Substitutions in a minibinder against a cupin domain protein

The target, a cupin domain-containing protein from Priestia megaterium: MAYLNIINDNLEIYDMNNISLIMRKFGIEIGEFDINELVLEYQKKDTLNENERNKLISSYSHIVEKFKDKSGYRSDVVCFYPEFEHLDFILKKFSPIHFHYENEYWYFVDGEAKFGFLGTDGTKFEVVVQKGEYIQVPEGLWQWFELTDKRRMKSMRFFYSTNSIPLRSAIKV

The starting binder, 78 residues long: PKKPMTKEEIEKEAEKLYKELKMIFGPMNEELYELGKRAKEEGITIDDFDLDDEDDLMDAIFVVAAKIYLEAYEEAQQ

Here is the predicted structure of the unmutated complex.
């Protein structure tokens, strides 16, 4: 289950309705979609080949249609698991506080991750997003990314392509 | 004291990193492709990094891995 930690106040919130209301004040949408049990085998694997990634994304076409709204739409699948030799190195490239120039959507099909934010009012908060949950992160918000102590996640990402992609790629990897 | 890595050692480590990037992001990830493409177009090589600096060393390994990813991506499209 997702939880929100308001770091400034050391306050943890576990109720999804309250989490959603608070996050919406910063332009962040968080919620739930049902896991598709017909593809559970792909969701549990540590990593996926290209055909399996495409099948996973196509199995959630209703989510794809919900988040797709522009030409240049892209999607991928990100799979972290704890036995990667270079996991900490890759996280160092991915984790630091950064800024996006376009909206980004994540839907978790396994495991979990932590998203940190600096709100426009100076509030620092973190939310853990888990299997069956999605988060929409708006452009123009400072954020960071961490794995939890489980060090495992599998998520579909949905994002829009612009000609400025290389800067985002350095931050995202 | 730790030894500085040679170019050959960096390339071997980059091959390992490439394999893990492929497992994490898949073989046809467009963000990694564009990163490798940018590095190639800008002429970024191991020689552009201070290999005695740990952060630069990690970036050098990553750039080489991104170029390996680019080549594999292009081969898979043929």
């Amino acid at each position: 289950m997702a939880y929100l930690n308001i770091i400034n106040d050391n306050l943890e919130i576990y109720d999804m309705n309250n989490i959603s209301l608070i996050m919406r004040k910063f332009g962040i949408e968080i919620g739930e979609f049902d896991i598709n049990e017909l593809v559970l085998e792909y969701q549990k694997k540590d990593t996926l080949n290209e055909n399996e990634r495409n099948k996973l994304i196509s199995s959630y076409s209703h989510i794809v249609e919900k988040f797709k709204d522009k030409s240049g739409y892209r999607s991928d699948v990100v799979c972290f698991y704890p036995e990667f030799e270079h996991l900490d190195f890759i996280l160092k490239k991915f984790s630091p506080i950064h800024f996006h120039y376009e909206n980004e959507y994540w839907y978790f099909v396994d495991g979990e991750a932590k998203f940190g934010f600096l709100g426009t009012d100076g509030t620092k908060f973190e939310v853990v997003v888990q299997k069956g949950e999605y988060i929409q992160v708006p452009e123009g918000l400072w954020q960071w990314f961490e794995l939890t102590d489980k060090r495992r996640m599998k998520s579909m990402r949905f994002f829009y392509s612009t000609n400025s992609i290389p800067l985002r790629s350095a931050i995202k990897v | 004291p730790k030894k500085p890595m040679t170019k050959e050692e960096i390339e071997k480590e980059a091959e390992k990193l490439y394999k893990e990037l492929k497992m994490i992001f898949g073989p046809m990830n467009e963000e990694l492709y564009e990163l490798g493409k940018r590095a190639k177009e800008e002429g970024i090589t191991i020689d552009d990094f201070d290999l005695d600096d740990e952060d630069d060393l990690m970036d050098a390994i990553f750039v080489v891995a991104a170029k390996i990813y680019l080549e594999a991506y292009e081969e898979a499209q043929q």

The site combined a hydrophobic patch (target V78, F80, F84, F89, I90 and F94) with a polar rim that included R53, R74, D76, E85, H86 and K93. The binder laid its first helix across the patch, while the following loop and second helix reached toward target R74 and D76, and the third helix met target F89 and K93. All structures here were predicted, and all outcomes were computed from their interfaces rather than measured.

1. The first variant combined L to P at position 17 with E to S at position 31, and predicted binding was greatly reduced. Binder L17 had rested against target H86, F89 and I90, and binder E31 had formed a salt bridge with target R157. The variant could not be placed reliably. Proline may have disrupted the first helix, but the effects of the substitutions could not be separated.

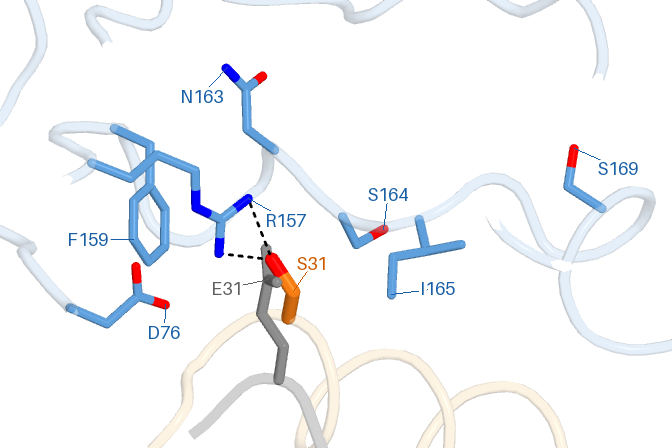
E to S at position 31, with the old side chain gray, the new one orange and target residues, including D76 and R157, blue. Dashes in these pictures mark polar contacts in a single prediction; the text follows the consensus of the predictions, so the two can differ.

2. With G to S at position 26, computed binding went down sharply. The glycine sat just after the first helix and only grazed target R53, so its contacts did not explain the loss, and the variant's placement was uncertain. The loop may need a backbone conformation that glycine adopts more easily than other residues.

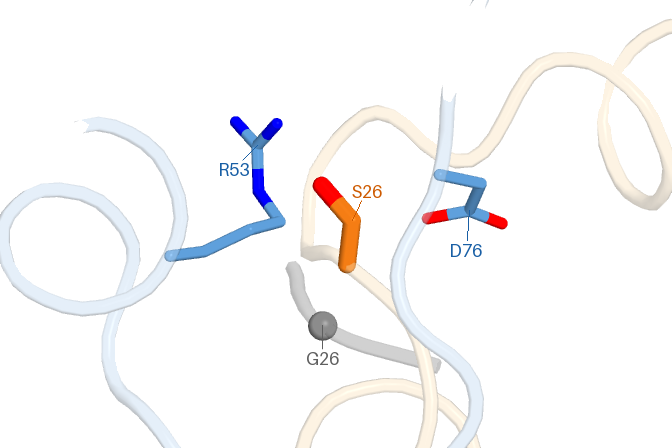
G to S at position 26, beside target R53 and D76.

3. Changing M to F at position 58 left predicted binding essentially unchanged, and the starting design remained the running best. In the third helix, the ring kept methionine's contact with target F89 and added target K93. Binder L17 and F62 both lost contact with target F89, however, so gains and losses may have cancelled.

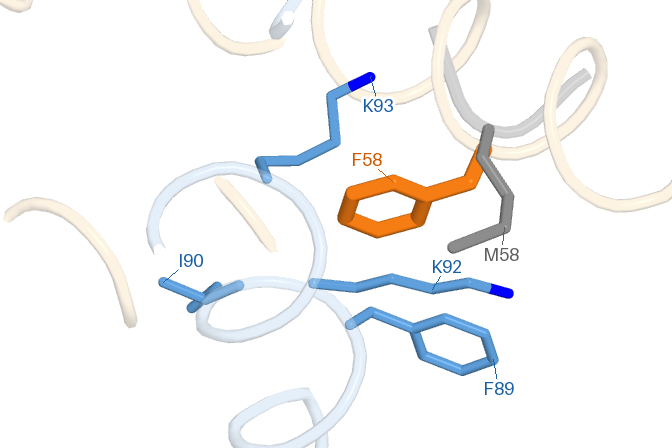
M to F at position 58, near target F89, I90, K92 and K93.

4. G to D at position 26, together with E to Y at position 30, had a strongly negative predicted effect. No trustworthy arrangement of the complex emerged. The variant lacked both the loop glycine and the glutamate that had paired with target R74. This fitted a need for glycine in the loop, although either substitution could have contributed.

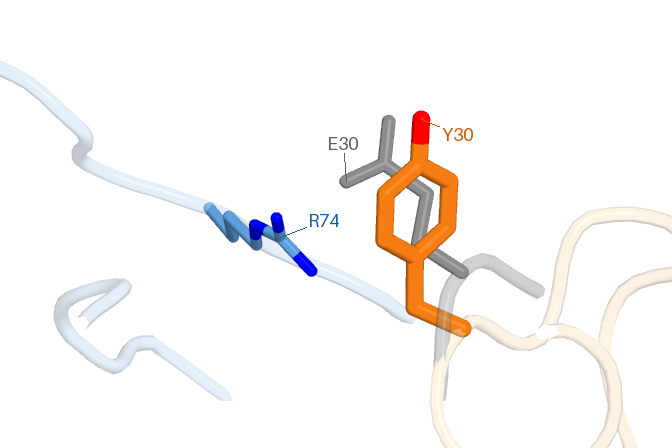
E to Y at position 30 near target R74, with the variant laid onto the earlier design's pose.

5. The variant carrying only E to Y at position 30 was predicted to bind worse. In a shifted pose, this second-helix residue gave up its salt bridge with target R74, lying instead against target F159 and S161 and hydrogen bonding to the latter's backbone. The new contacts apparently did not make up for the lost charge pair.

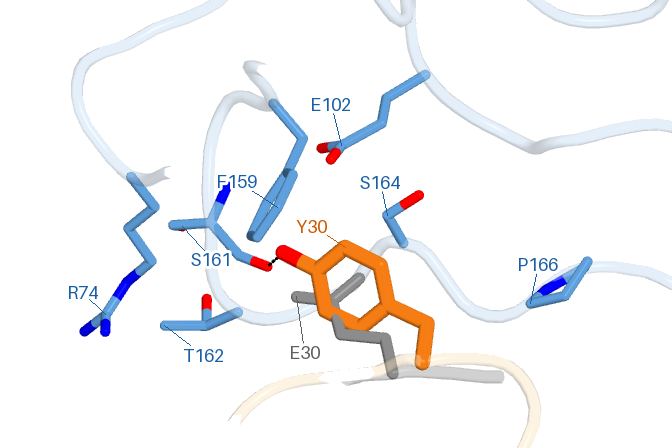
E to Y at position 30 near target R74, F159 and S161, with the old binder laid onto the new pose.

6. E to R at position 20 was expected to hurt binding badly. From the first helix, glutamate had hydrogen bonded to the backbone of target E85 and H86 and to the H86 side chain. Arginine kept contact with target F84 and turned the like-charge approach to target E85 into a salt bridge, but those hydrogen bonds vanished, and binder E13 and L17 lost their hold on target H86. Accepting hydrogen bonds from this loop seemed to matter more than complementing its charge.

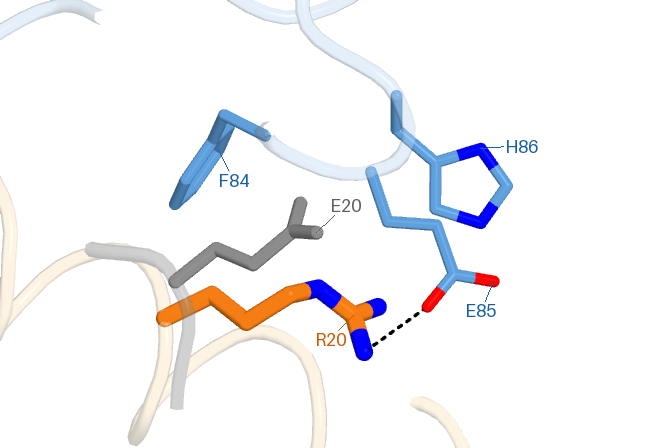
E to R at position 20, facing target F84, E85 and H86.

7. Pairing L to Y at position 17 with I to V at position 24 reduced predicted binding. The binder shifted, and both first-helix positions lost contact with target I90. Tyrosine also traded target F89 for F84, while valine preserved the backbone hydrogen bonds to target R53 and C79. Poorer coverage of the patch was a plausible cause, though neither substitution could be singled out.

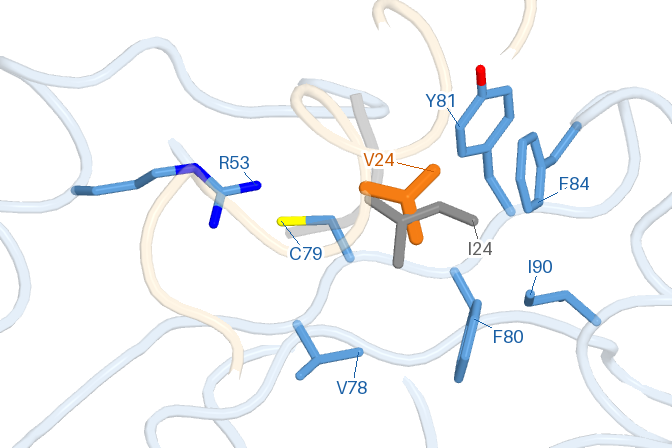
I to V at position 24, among target R53, C79, F80, F84 and I90.

8. Computed binding went down with N to W at position 29 and M to V at position 58. In the binder's loop, asparagine's hydrogen bond to target D76 gave way to tryptophan lying against target F94, while valine kept target F89 and added K93. The pose moved, and binder E31 lost its salt bridge with target R157. The added packing may have been worth less than the polar contacts it displaced.

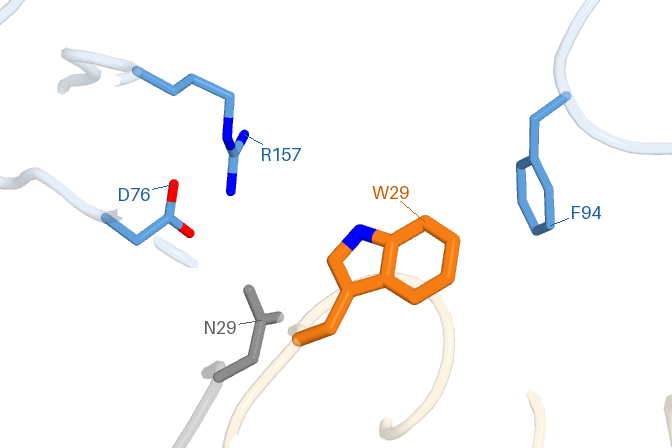
N to W at position 29, near target D76, F94 and R157.

9. For F to S at position 25, the predicted effect was negative. Phenylalanine had covered target V78 from the end of the first helix, whereas serine hydrogen bonded to target D76. The binder moved, and its residues 23 to 25 lost their backbone hydrogen bonds to target R53. The ring probably helped seat this end of the helix.

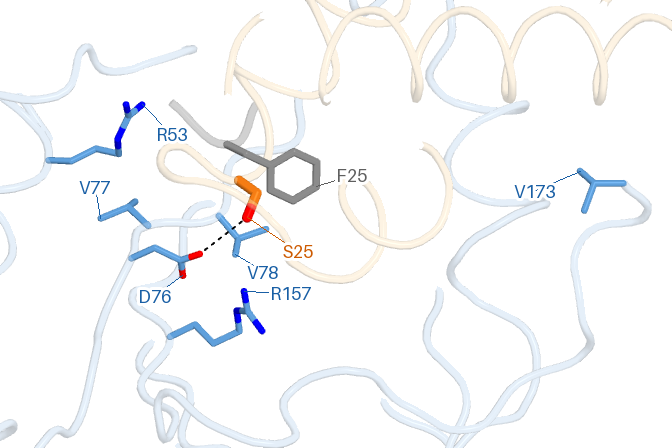
F to S at position 25, near target R53, D76 and V78.

10. A variant with L to Y at position 17 and E to V at position 20 was predicted to bind far worse. Its position on the target was too uncertain for new contacts to be read. Valine's side chain could not have reproduced glutamate's hydrogen bonds to target E85 and H86, and tyrosine may have fitted poorly where leucine had met target F89 and I90.

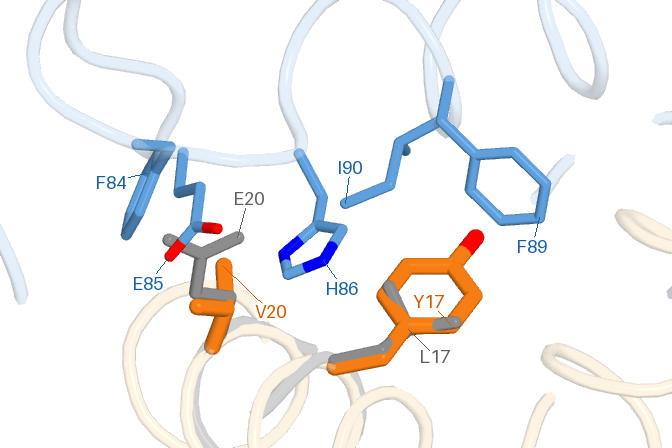
L to Y at position 17 and E to V at position 20 near target F84, H86 and F89, with the variant laid onto the earlier design's pose.

11. M to Q at position 23 and R to Q at position 38 improved predicted binding, and both were carried forward in the new running best. Binder Q23 kept methionine's packing against target T47 and F84 and its backbone hydrogen bond to R53, but lost the one to T47. In the second helix, binder Q38 just brushed target P166, where arginine had made no lasting contact. Binder F62 also gained target F94. These modest changes did not clearly explain the gain or assign it to either substitution.

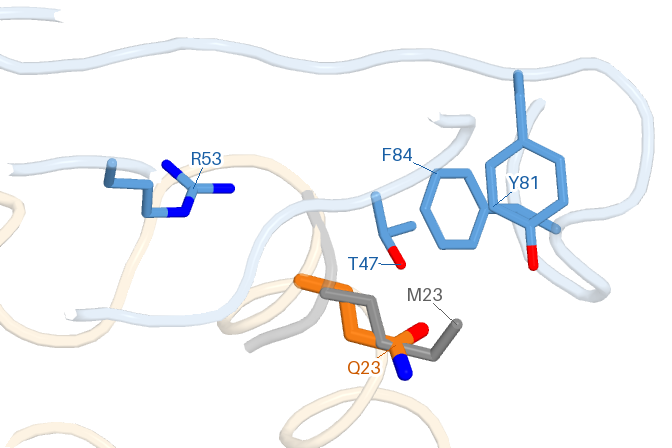
M to Q at position 23, beside target T47, R53, Y81 and F84.

12. On that background, L to S at position 32 lowered computed binding. Leucine had reached from the second helix to target F94, which serine hardly met, and binder F25 lost contact with target I90. New contacts appeared elsewhere, including with target I165 and P166, but apparently did not replace a hydrophobic side chain against the aromatic ring.

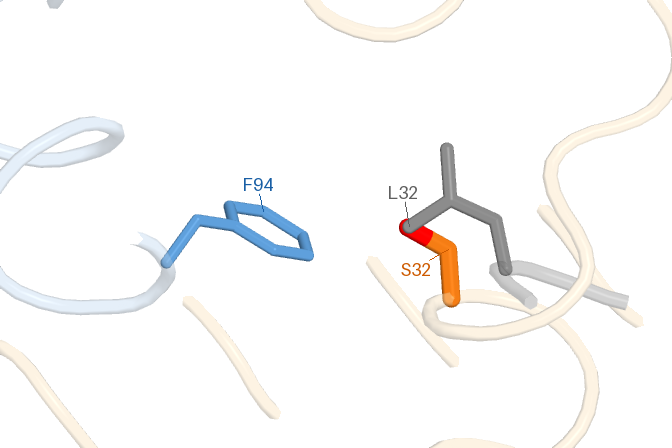
L to S at position 32, next to target F94.

13. With I to A at position 24, the design was predicted to bind better and became the running best. Alanine lost target I90 and the backbone hydrogen bond to R53, yet retained target F80 and F84 and the backbone-to-backbone hydrogen bond with C79. Binder E13 gained packing against target H86, and binder E20 no longer lay close to the like charge of target E85. A smaller side chain may have let the helix settle more comfortably; valine, tried only alongside another substitution, had not tested that idea cleanly.

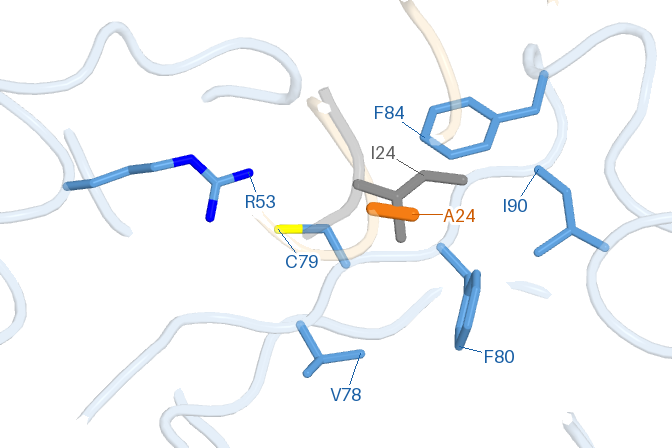
I to A at position 24, among target C79, F80, F84 and I90.

14. F to D at position 62 made little difference to predicted binding and was not kept. The third-helix phenylalanine had touched target F89, K93 and F94. Aspartate still met target F89 and formed a salt bridge with K93, while binder D59 lost its own bridge to that lysine. The position seemed able to use either packing or charge pairing.

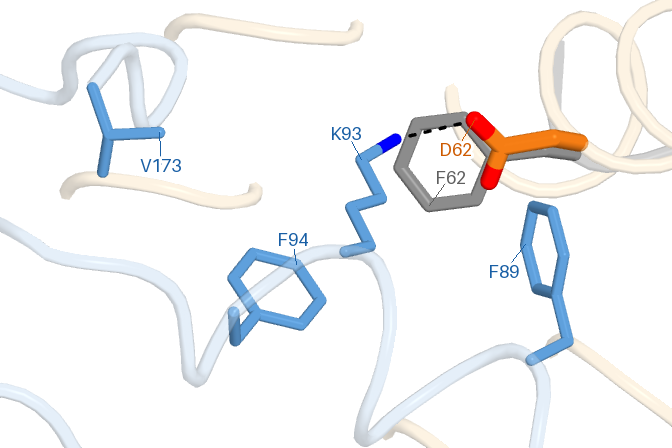
F to D at position 62, near target F89, K93 and F94.

15. L to D at position 17 sent computed binding steeply down. Aspartate touched and hydrogen bonded to target H86 but gave up leucine's contacts with target F89 and I90. Binder E13 and E20 also lost their hydrogen bonds to that histidine's side chain. The new carboxylate probably competed with its neighbours while leaving hydrophobic surface uncovered.

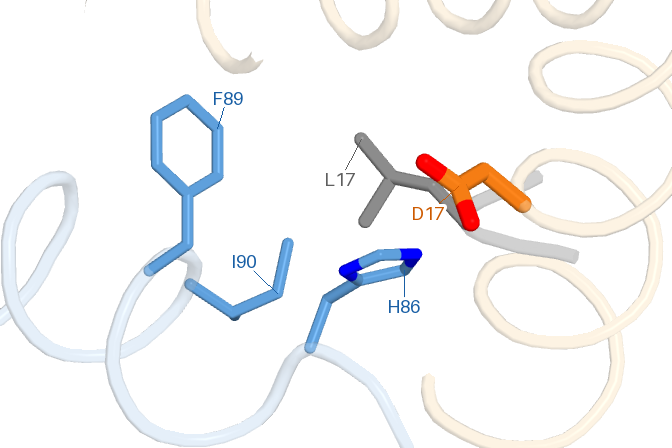
L to D at position 17, facing target H86, F89 and I90.

The best design overall was variant 13, carrying M to Q at position 23, I to A at position 24 and R to Q at position 38. It was predicted to bind far better than the start, and its interface was modelled with confidence.

Its sequence: PKKPMTKEEIEKEAEKLYKELKQAFGPMNEELYELGKQAKEEGITIDDFDLDDEDDLMDAIFVVAAKIYLEAYEEAQQ

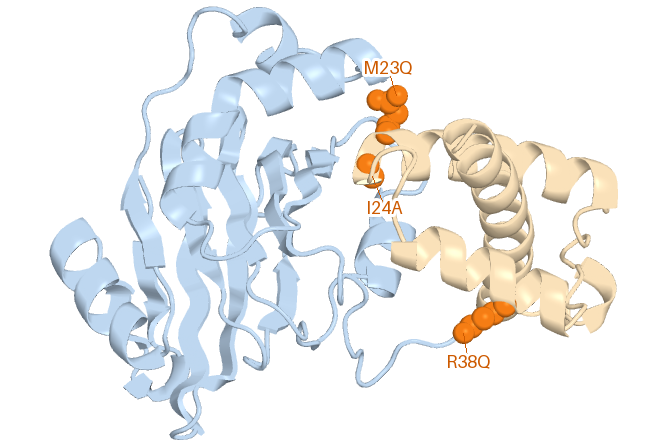
The whole final complex, with the target pale blue, the binder pale orange and the side chains that differ from the start as orange spheres.

The predictions favored a binder whose first helix covered the hydrophobic patch while hydrogen bonding to the loop beside it. That meant leucine at position 17 against target F89 and I90, and glutamate at position 20 to engage target H86 and the adjacent backbone. At position 24, alanine was preferred to isoleucine beside target F80 and F84, with its backbone bonded to target C79. Position 25 suited a large hydrophobic residue, with phenylalanine finally touching target V78, F80, I90 and F94. The glutamines at positions 23 and 38 were supported only as a pair.

Beyond that helix, the predictions favored glycine at position 26, glutamate at position 30 opposite target R74, and leucine at position 32 against target F94. The third helix was more forgiving, accepting phenylalanine at position 58 or aspartate at position 62. The changes to avoid were replacing the loop glycine, putting small polar or charged side chains at positions 17, 25 or 32, and giving up the glutamates at positions 20 and 30, even for a new salt bridge or extra packing.